# A minibinder against a bacterial flavodoxin-like protein

The binder covers a varied surface on its target, a bacterial flavodoxin-like domain-containing protein. At the centre is a loop of histidine, glycine and serine. To one side lies a helix rich in arginine and glutamate, and to the other a hydrophobic patch rimmed with charges.

Target sequence: MPGKEIHMRILVTYYSTGGNTKKVADAIYEALEKEDRDIKPVTEVDNTEDYSLIFLGFPIHGHSVPVAVHNFIKNIKPGVSLALFATHSSHKDSRLSREAVEHALSLSNASEVLGSFTCRGGADPEVLDRLKEKPEHREWASSAYSALSHPDESDLEDAKEFARDMLSKARKFEKHFL

The 77-residue binder meets this surface with two helices and their connecting loop.

Starting sequence: SEIDRQMDIVLDLQFAAVDKYEKIIDEVRRKHGTDPENTEGFDPRNPELLAAYDGLAIVMTYLQDRLQELLAAKRAQ

The predicted pose of the binder on its target:
């Protein structure tokens, strides 16, 4: 007879250069406080074999997944559930987010991708200031300023909901624990 | 300053790379009969699409890493 939920070991891992993706990772980690969980940068993960569920986070650079996480995705063993989270500065995010997730899916050979979460995150203000001075980039820079307050508390609460949803999905994907 | 000039070059290259690869990705999608704005039913494991995403990712990762180095150098001044 199945008695209790299947025991899962969870990894929250991320690549973050400006801190935005790390903030989302921290929120996901916090939401999983009752679980057997680890959090660490992707470069500190030695192997994935001990995890049933992996949250992998990265910033989106031009519709694509940063190279820093490519080998990690490619080396995830079959049977691991994968949940993706990402940050970006663009206000037009529907295509950009979808294409980055498509890229991640195309790199994965065997993992079960349960879902994805994206939110905005501020670009470096010095970068935005330089772009605003250039006529050809001014429009993008102007729209990207609205992302400077992100990830905000609403984004982080949404990330926590995402974490709980992915945990629920991961448990449903496991066969009956006998 | 020299750091500022190098930052401008890196930023211009990032935008140019995105523009170039968006055109390549759009052409791959047209070749396979899909609307660039609607990816429903599109197979993300298409080898041409993966090659385009990987190419963009290589360029953008390099340029982003360079940008972070320049920002750090500017702040250390």
């Amino acid at each position: 007879m199945p008695g209790k939920e299947i025991h899962m070991r969870i990894l929250v891992t991320y690549y973050s250069t400006g801190g935005n993706t790390k903030k989302v990772a921290d929120a996901i980690y916090e939401a999983l406080e009752k679980e057997d969980r680890d959090i660490k940068p992707v470069t500190e993960v030695d192997n994935t074999e001990d995890y049933s569920l992996i949250f992998l986070g990265f910033p989106i650079h031009g519709h694509s997944v940063p190279v820093a996480v490519h080998n990690f995705i490619k080396n995830i063993k079959p049977g691991v559930s994968l949940a993706l989270f990402a940050t970006h500065s663009s206000h037009k995010d529907s295509r950009l987010s979808r294409e980055a997730v498509e890229h991640a899916l195309s790199l994965s050979n065997a993992s079960e991708v349960l879902g994805s979460f994206t939110c905005r995150g501020g670009a470096d203000p010095e970068v935005l200031d330089r772009l605003k001075e250039k006529p050809e980039h001014r429009e993008w820079a102007s729209s990207a300023y609205s992302a400077l307050s992100h990830p905000d508390e609403s984004d982080l609460e949404d990330a926590k909901e995402f974490a709980r949803d992915m945990l629920s999905k991961a448990r449903k994907f496991e066969k009956h624990f006998l | 300053s020299e750091i500022d000039r190098q930052m401008d070059i890196v930023l211009d290259l990032q935008f140019a790379a995105v523009d170039k690869y968006e055109k390549i990705i759009d052409e791959v999608r047209r070749k396979h009969g899909t609307d660039p704005e609607n990816t429903e039913g599109f197979d993300p494991r298409n080898p041409e699409l993966l090659a385009a995403y990987d190419g963009l990712a290589i360029v953008m990762t390099y340029l982003q890493d360079r940008l972070q180095e320049l920002l750090a150098a500017k702040r250390a001044q």

All structures and outcomes here are computed predictions, with nothing measured in a lab. Each mutant is built on the best design so far and compared with it.

## 1. Leu56Glu

Leu56Glu, in the binder's second helix, gives a predicted gain. Leucine rests against the target's Gly62. Glutamate keeps that contact and hydrogen-bonds to the backbone and side chains of target His63 and Ser64, probably satisfying polar groups that leucine cannot. The replacement is carried forward.

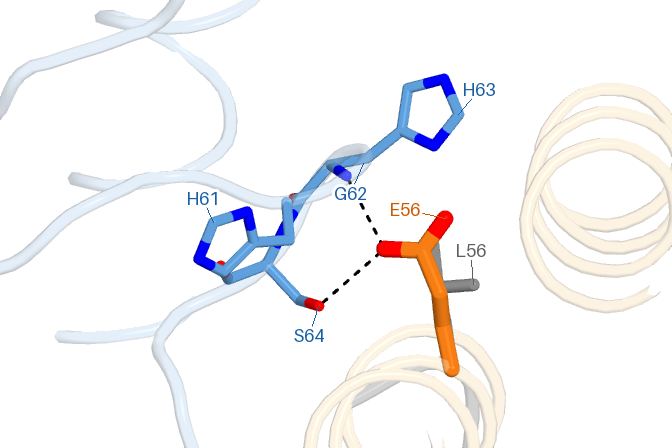
Leu56Glu beside target His61, Gly62, His63 and Ser64, with the old side chain gray, the new one orange and target residues blue. These views use one predicted model apiece and draw its polar contacts as dashes; the text counts only contacts that most of the models share.

## 2. Glu56Ala/Ala57Arg

With Glu56Ala/Ala57Arg, computed binding goes down sharply. Alanine at 56 gives up glutamate's hydrogen bonds to the target's central loop. Next door, arginine presses against target Val67 and His70, which alanine only grazed, and makes a backbone hydrogen bond with Ser64. Lost bonds, added bulk or both could be responsible, and neither replacement is kept.

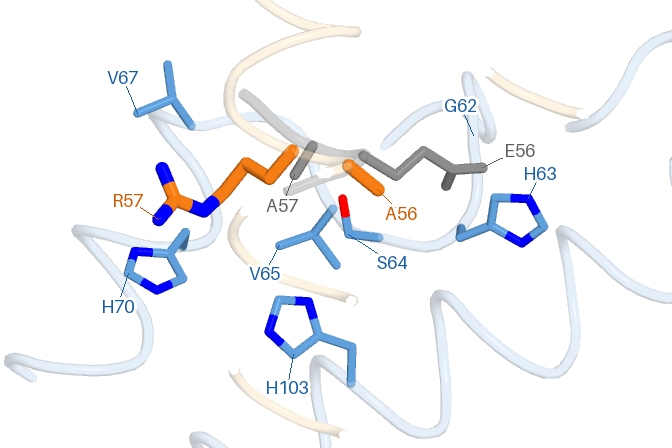
Glu56Ala/Ala57Arg with target Gly62 through Val65, Val67, His70 and His103.

## 3. Thr39Pro/Arg75Lys

Thr39Pro/Arg75Lys leaves computed binding about the same. In the binder's loop, proline loses threonine's hydrogen bonds to target Arg98 and Glu102. Near the end of the second helix, lysine preserves arginine's salt bridge to target Asp124. The threonine's bonds appear dispensable here, but the mutant is not adopted.

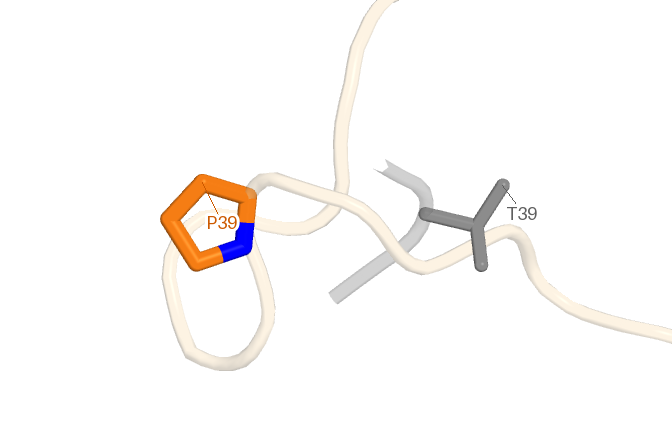
Thr39Pro, with the old binder laid onto the new pose and no target residue near enough to draw.

## 4. Asp54Ser/Thr61Arg

The prediction is essentially unchanged for Asp54Ser/Thr61Arg, both in the second helix. Serine hydrogen-bonds to target His103 as aspartate does, suggesting that this contact needs no charge. Arginine still lies against target Val67 but lacks threonine's bond to its backbone. The pair is set aside.

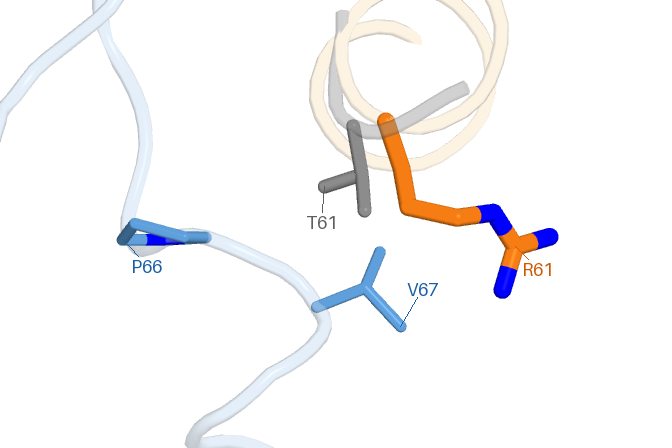
Thr61Arg next to target Pro66 and Val67.

## 5. Glu56Gln

Glu56Gln brings neither a predicted gain nor a loss. Glutamine, similar in size but neutral, trades the bonds to target His63 and Ser64 for one to the Gly62 backbone, while touching Ser64. Hydrogen bonding to this loop therefore seems to matter more than negative charge. The binder retains Glu56.

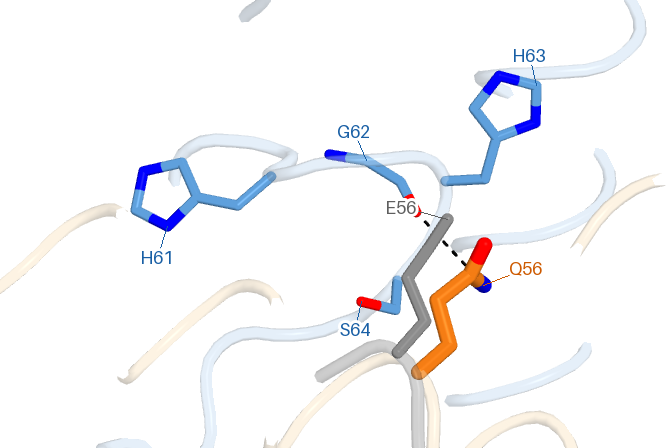
Glu56Gln against target His61, Gly62, His63 and Ser64.

## 6. Val18Phe/Glu22Phe

Val18Phe/Glu22Phe, in the first helix, produces a predicted loss. Valine touches target Gly62, and its larger successor also reaches His63 and Leu96. The ring at 22 lies against target His63 and Arg95 but cannot form glutamate's salt bridge with that arginine. Extra aromatic contact may be a poor exchange on such a polar surface. The pair is dropped.

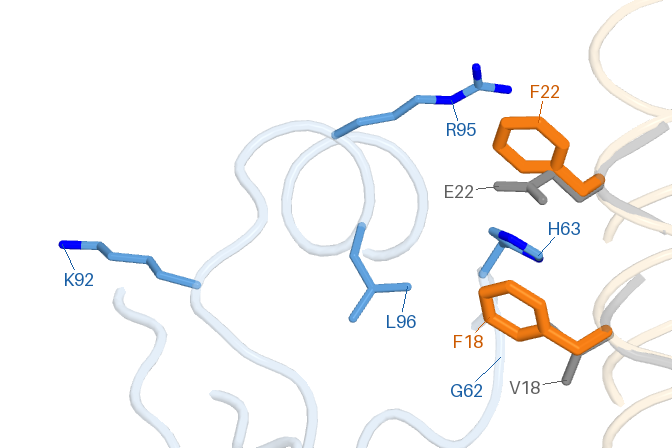
Val18Phe/Glu22Phe with target Gly62, His63, Lys92, Arg95 and Leu96.

## 7. Asp12Ser

Computed binding holds steady with Asp12Ser. This first-helix position loses a salt bridge to target Lys134 and a hydrogen bond to His137, but also escapes the like charge of target Glu136. Meanwhile, binder Asp8 picks up a bridge to Lys134. These effects plausibly cancel, and the aspartate stays.

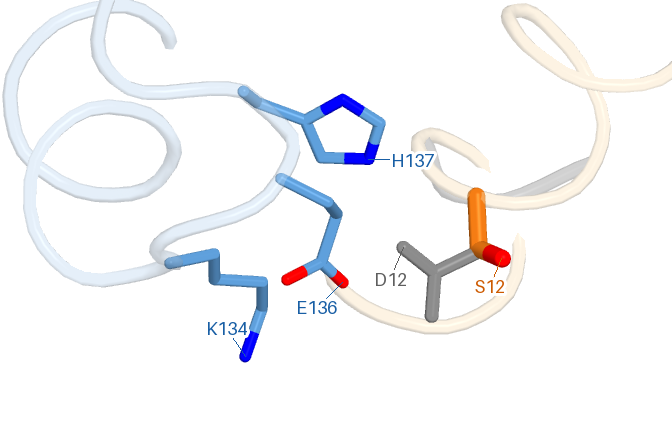
Asp12Ser near target Lys134, Glu136 and His137.

## 8. Asp54Glu/Gln64Glu

Asp54Glu/Gln64Glu is neutral in the prediction and is not kept. Both second-helix positions carry on as before: the longer acid at 54 hydrogen-bonds to target His103, and glutamate at 64 leans on target His61 despite its new charge.

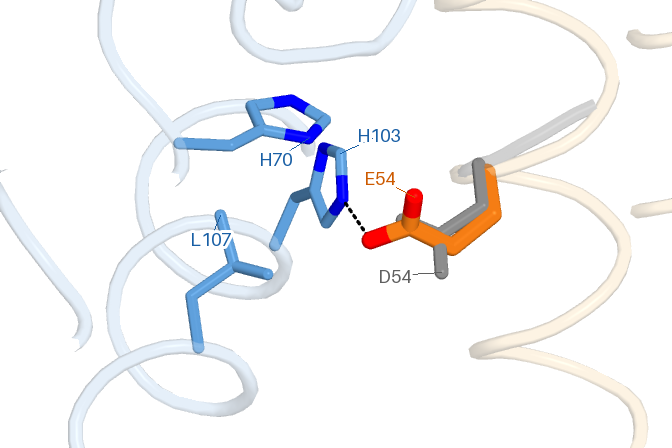
Asp54Glu with target His70, His103 and Leu107.

## 9. Tyr53Asn/Asp65Tyr

Tyr53Asn/Asp65Tyr makes no appreciable difference to computed binding. The binder's Tyr53 spans the target's central loop and charged helix, hydrogen-bonding to Glu102. The shorter asparagine still touches target His103 and bonds to Ser64 instead, which may compensate. At 65, aspartate only brushes target Tyr15, and tyrosine finds no lasting partner. Neither replacement goes forward.

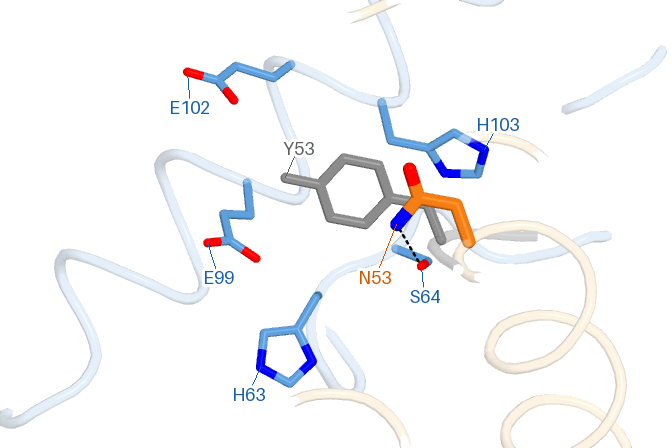
Tyr53Asn among target His63, Ser64, Glu99, Glu102 and His103.

## 10. Pro44Ile/Arg45Gly

With Pro44Ile/Arg45Gly, in the binder's loop, computed binding goes up. Proline sits against target Glu102, whereas isoleucine meets Leu105. Glycine sacrifices only arginine's glancing contact with target Ser106. Binder Phe42 also settles onto target Arg98, Val101 and Leu105, suggesting that the loop adjusts to bury more hydrophobic surface. Neither replacement can be credited alone, and both join the best design so far.

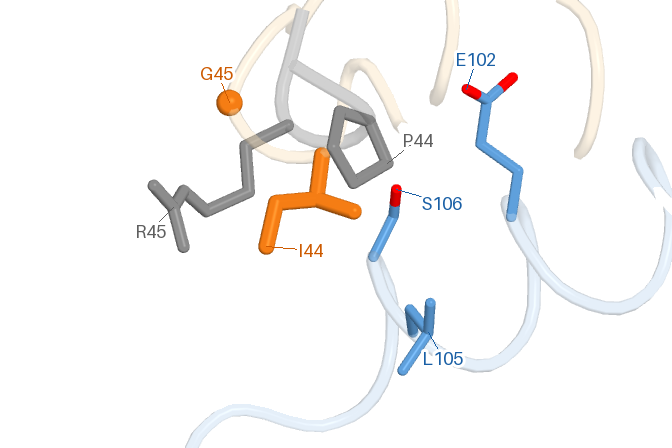
Pro44Ile/Arg45Gly beside target Glu102, Leu105 and Ser106.

## 11. Ile25Gly/Asp65Trp

Ile25Gly/Asp65Trp causes a large predicted loss and is discarded. Beforehand, binder Ile25 rests on target His63 and binder Asp65 skims Tyr15. The mutant cannot be placed reliably on the target, so its contacts are unknown. Glycine removes a packing side chain and tends to destabilize helices, which makes it a reasonable suspect, although the bulky tryptophan may contribute.

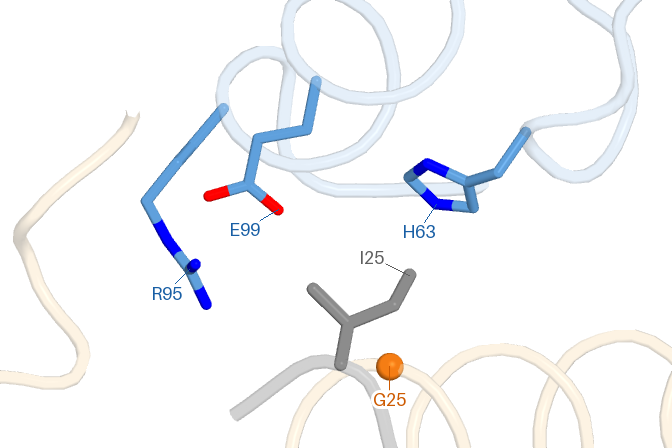
Ile25Gly with target His63, Arg95 and Glu99.

## 12. Asp54Gln/Leu71Lys

For Asp54Gln/Leu71Lys, computed binding stays roughly level. Glutamine maintains the hydrogen bond to target His103. Lysine exchanges leucine's packing against target Asp124, Glu126 and Val127 for a salt bridge to Asp124, while binder Arg75 loses its own bridge there. One charge pair seems simply to replace another, and the mutant is left behind.

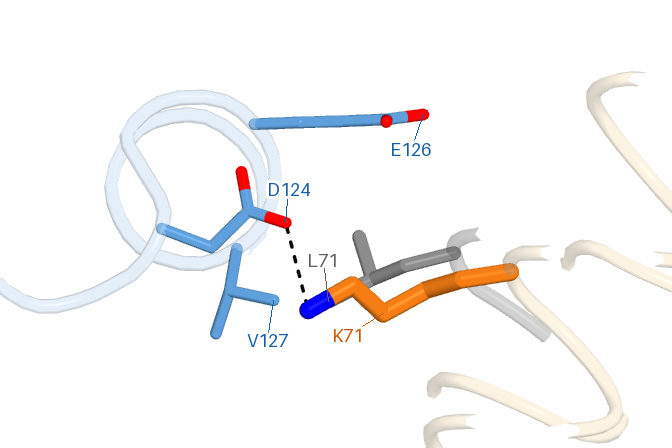
Leu71Lys facing target Asp124, Glu126 and Val127.

## 13. Met7Ile/Ala57Ser

No real change is predicted for Met7Ile/Ala57Ser. In the first helix, isoleucine takes over methionine's contact with target Arg130. In the second, serine sits as lightly as alanine against target Ser64, Val65, Val67, His70 and His103, so either small residue appears to fit. The best design so far stands.

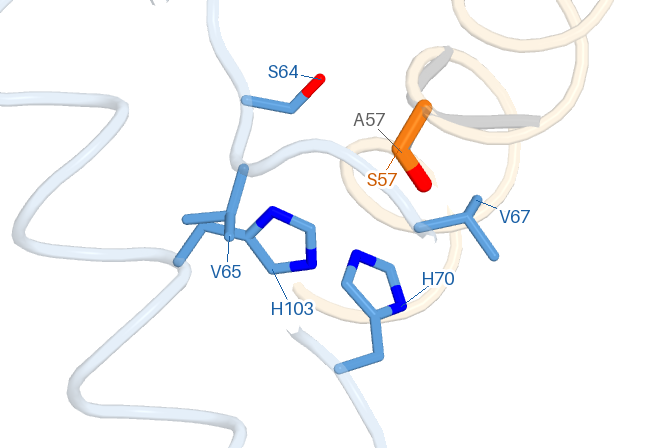
Ala57Ser among target Ser64, Val65, Val67, His70 and His103.

## 14. Arg29Tyr/Tyr53Arg

Arg29Tyr/Tyr53Arg yields a predicted gain. The salt bridges to target Glu99 and Glu102 pass from position 29 in the first helix to 53 in the second, where tyrosine had offered Glu102 a hydrogen bond. The new Tyr29 hydrogen-bonds to target Glu99.

The old arginine lies near two like charges, target Arg95 and Arg98. The new one is near only Arg98 and also lies against target His103, so the swap may place the positive charge more comfortably. Both replacements are carried forward.

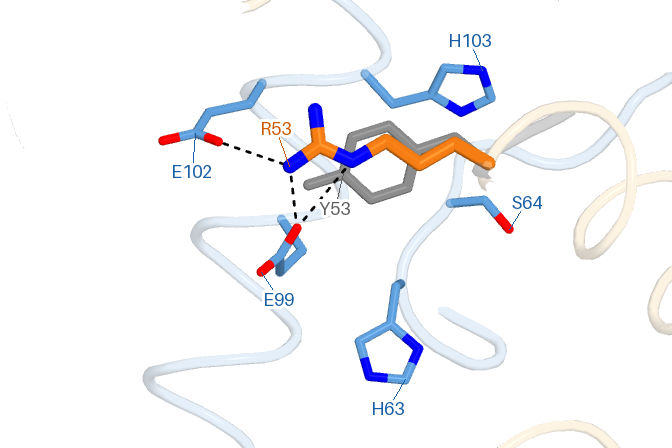
Tyr53Arg with target His63, Ser64, Glu99, Glu102 and His103.

## 15. Glu56Leu

Computed binding goes down with Glu56Leu, which restores the starting residue. Leucine makes only faint contact with target Gly62, His63 and Ser64, and glutamate's hydrogen bonds disappear. This agrees with the first mutant and supports the idea that the loop prefers a polar partner. The binder keeps Glu56.

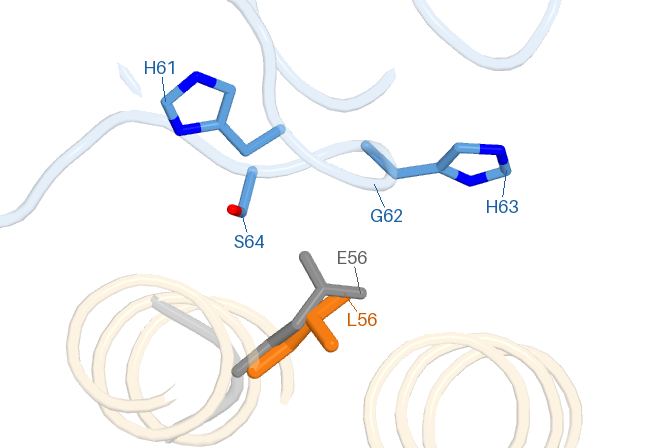
Glu56Leu beside target His61, Gly62, His63 and Ser64.

## 16. Thr39Ile/Arg53Tyr

Thr39Ile/Arg53Tyr leads to a large predicted loss. Isoleucine touches target Arg98 without threonine's hydrogen bond. Tyrosine hydrogen-bonds to target Glu102, but the salt bridges to Glu99 and Glu102 are gone, since neither 29 nor 53 now supplies an arginine. That seems the likelier cause, given that the third mutant tolerates losing Thr39, though the replacements are not tested separately. Neither is kept.

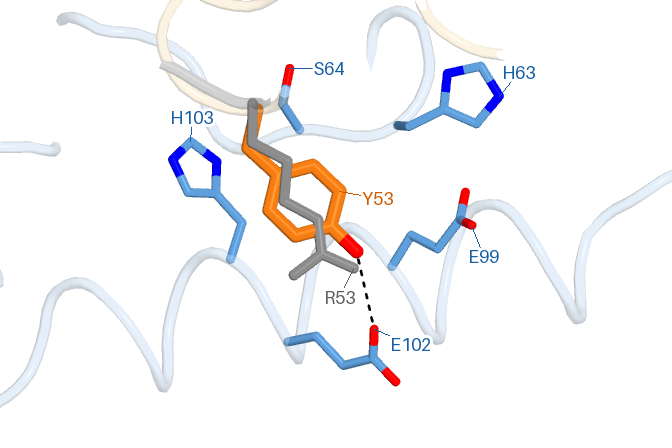
Arg53Tyr among target His63, Ser64, Glu99, Glu102 and His103.

## What this target wants from a binder

The best design overall is mutant 14, which carries Arg29Tyr/Pro44Ile/Arg45Gly/Tyr53Arg/Leu56Glu. It shows a large predicted gain over the start, and its interface is modelled with confidence.

Final sequence: SEIDRQMDIVLDLQFAAVDKYEKIIDEVYRKHGTDPENTEGFDIGNPELLAARDGEAIVMTYLQDRLQELLAAKRAQ

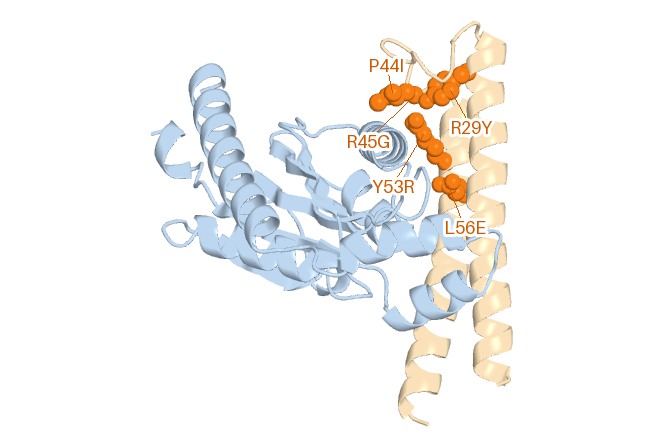
The whole final complex, with the target pale blue, the binder pale orange and side chains that differ from the start as orange spheres.

At the centre, the predictions favor a hydrogen-bonding side chain at binder position 56, glutamate or glutamine, facing target Gly62 through Ser64. Along the charged helix they favor an arginine paired with target Glu99 and Glu102, preferably at 53 with tyrosine at 29. In the binder's loop, isoleucine at 44 together with glycine at 45 brings hydrophobic contact to target Leu105.

Binder Leu11 and Phe15 cover the target's hydrophobic patch of Val127, Leu131 and Trp140, while binder Asp4 and Asp8 pair with target Arg130. These four are never varied, so their importance is inferred from contacts alone. Position 54 is permissive, reaching target His103 with any of several polar side chains.

The predictions argue against leucine at 56. From paired replacements, where blame is less certain, they also disfavor alanine at 56 with a bulky arginine at 57, phenylalanines at 18 and 22, glycine at 25 with tryptophan at 65, and leaving target Glu99 and Glu102 without a positive partner.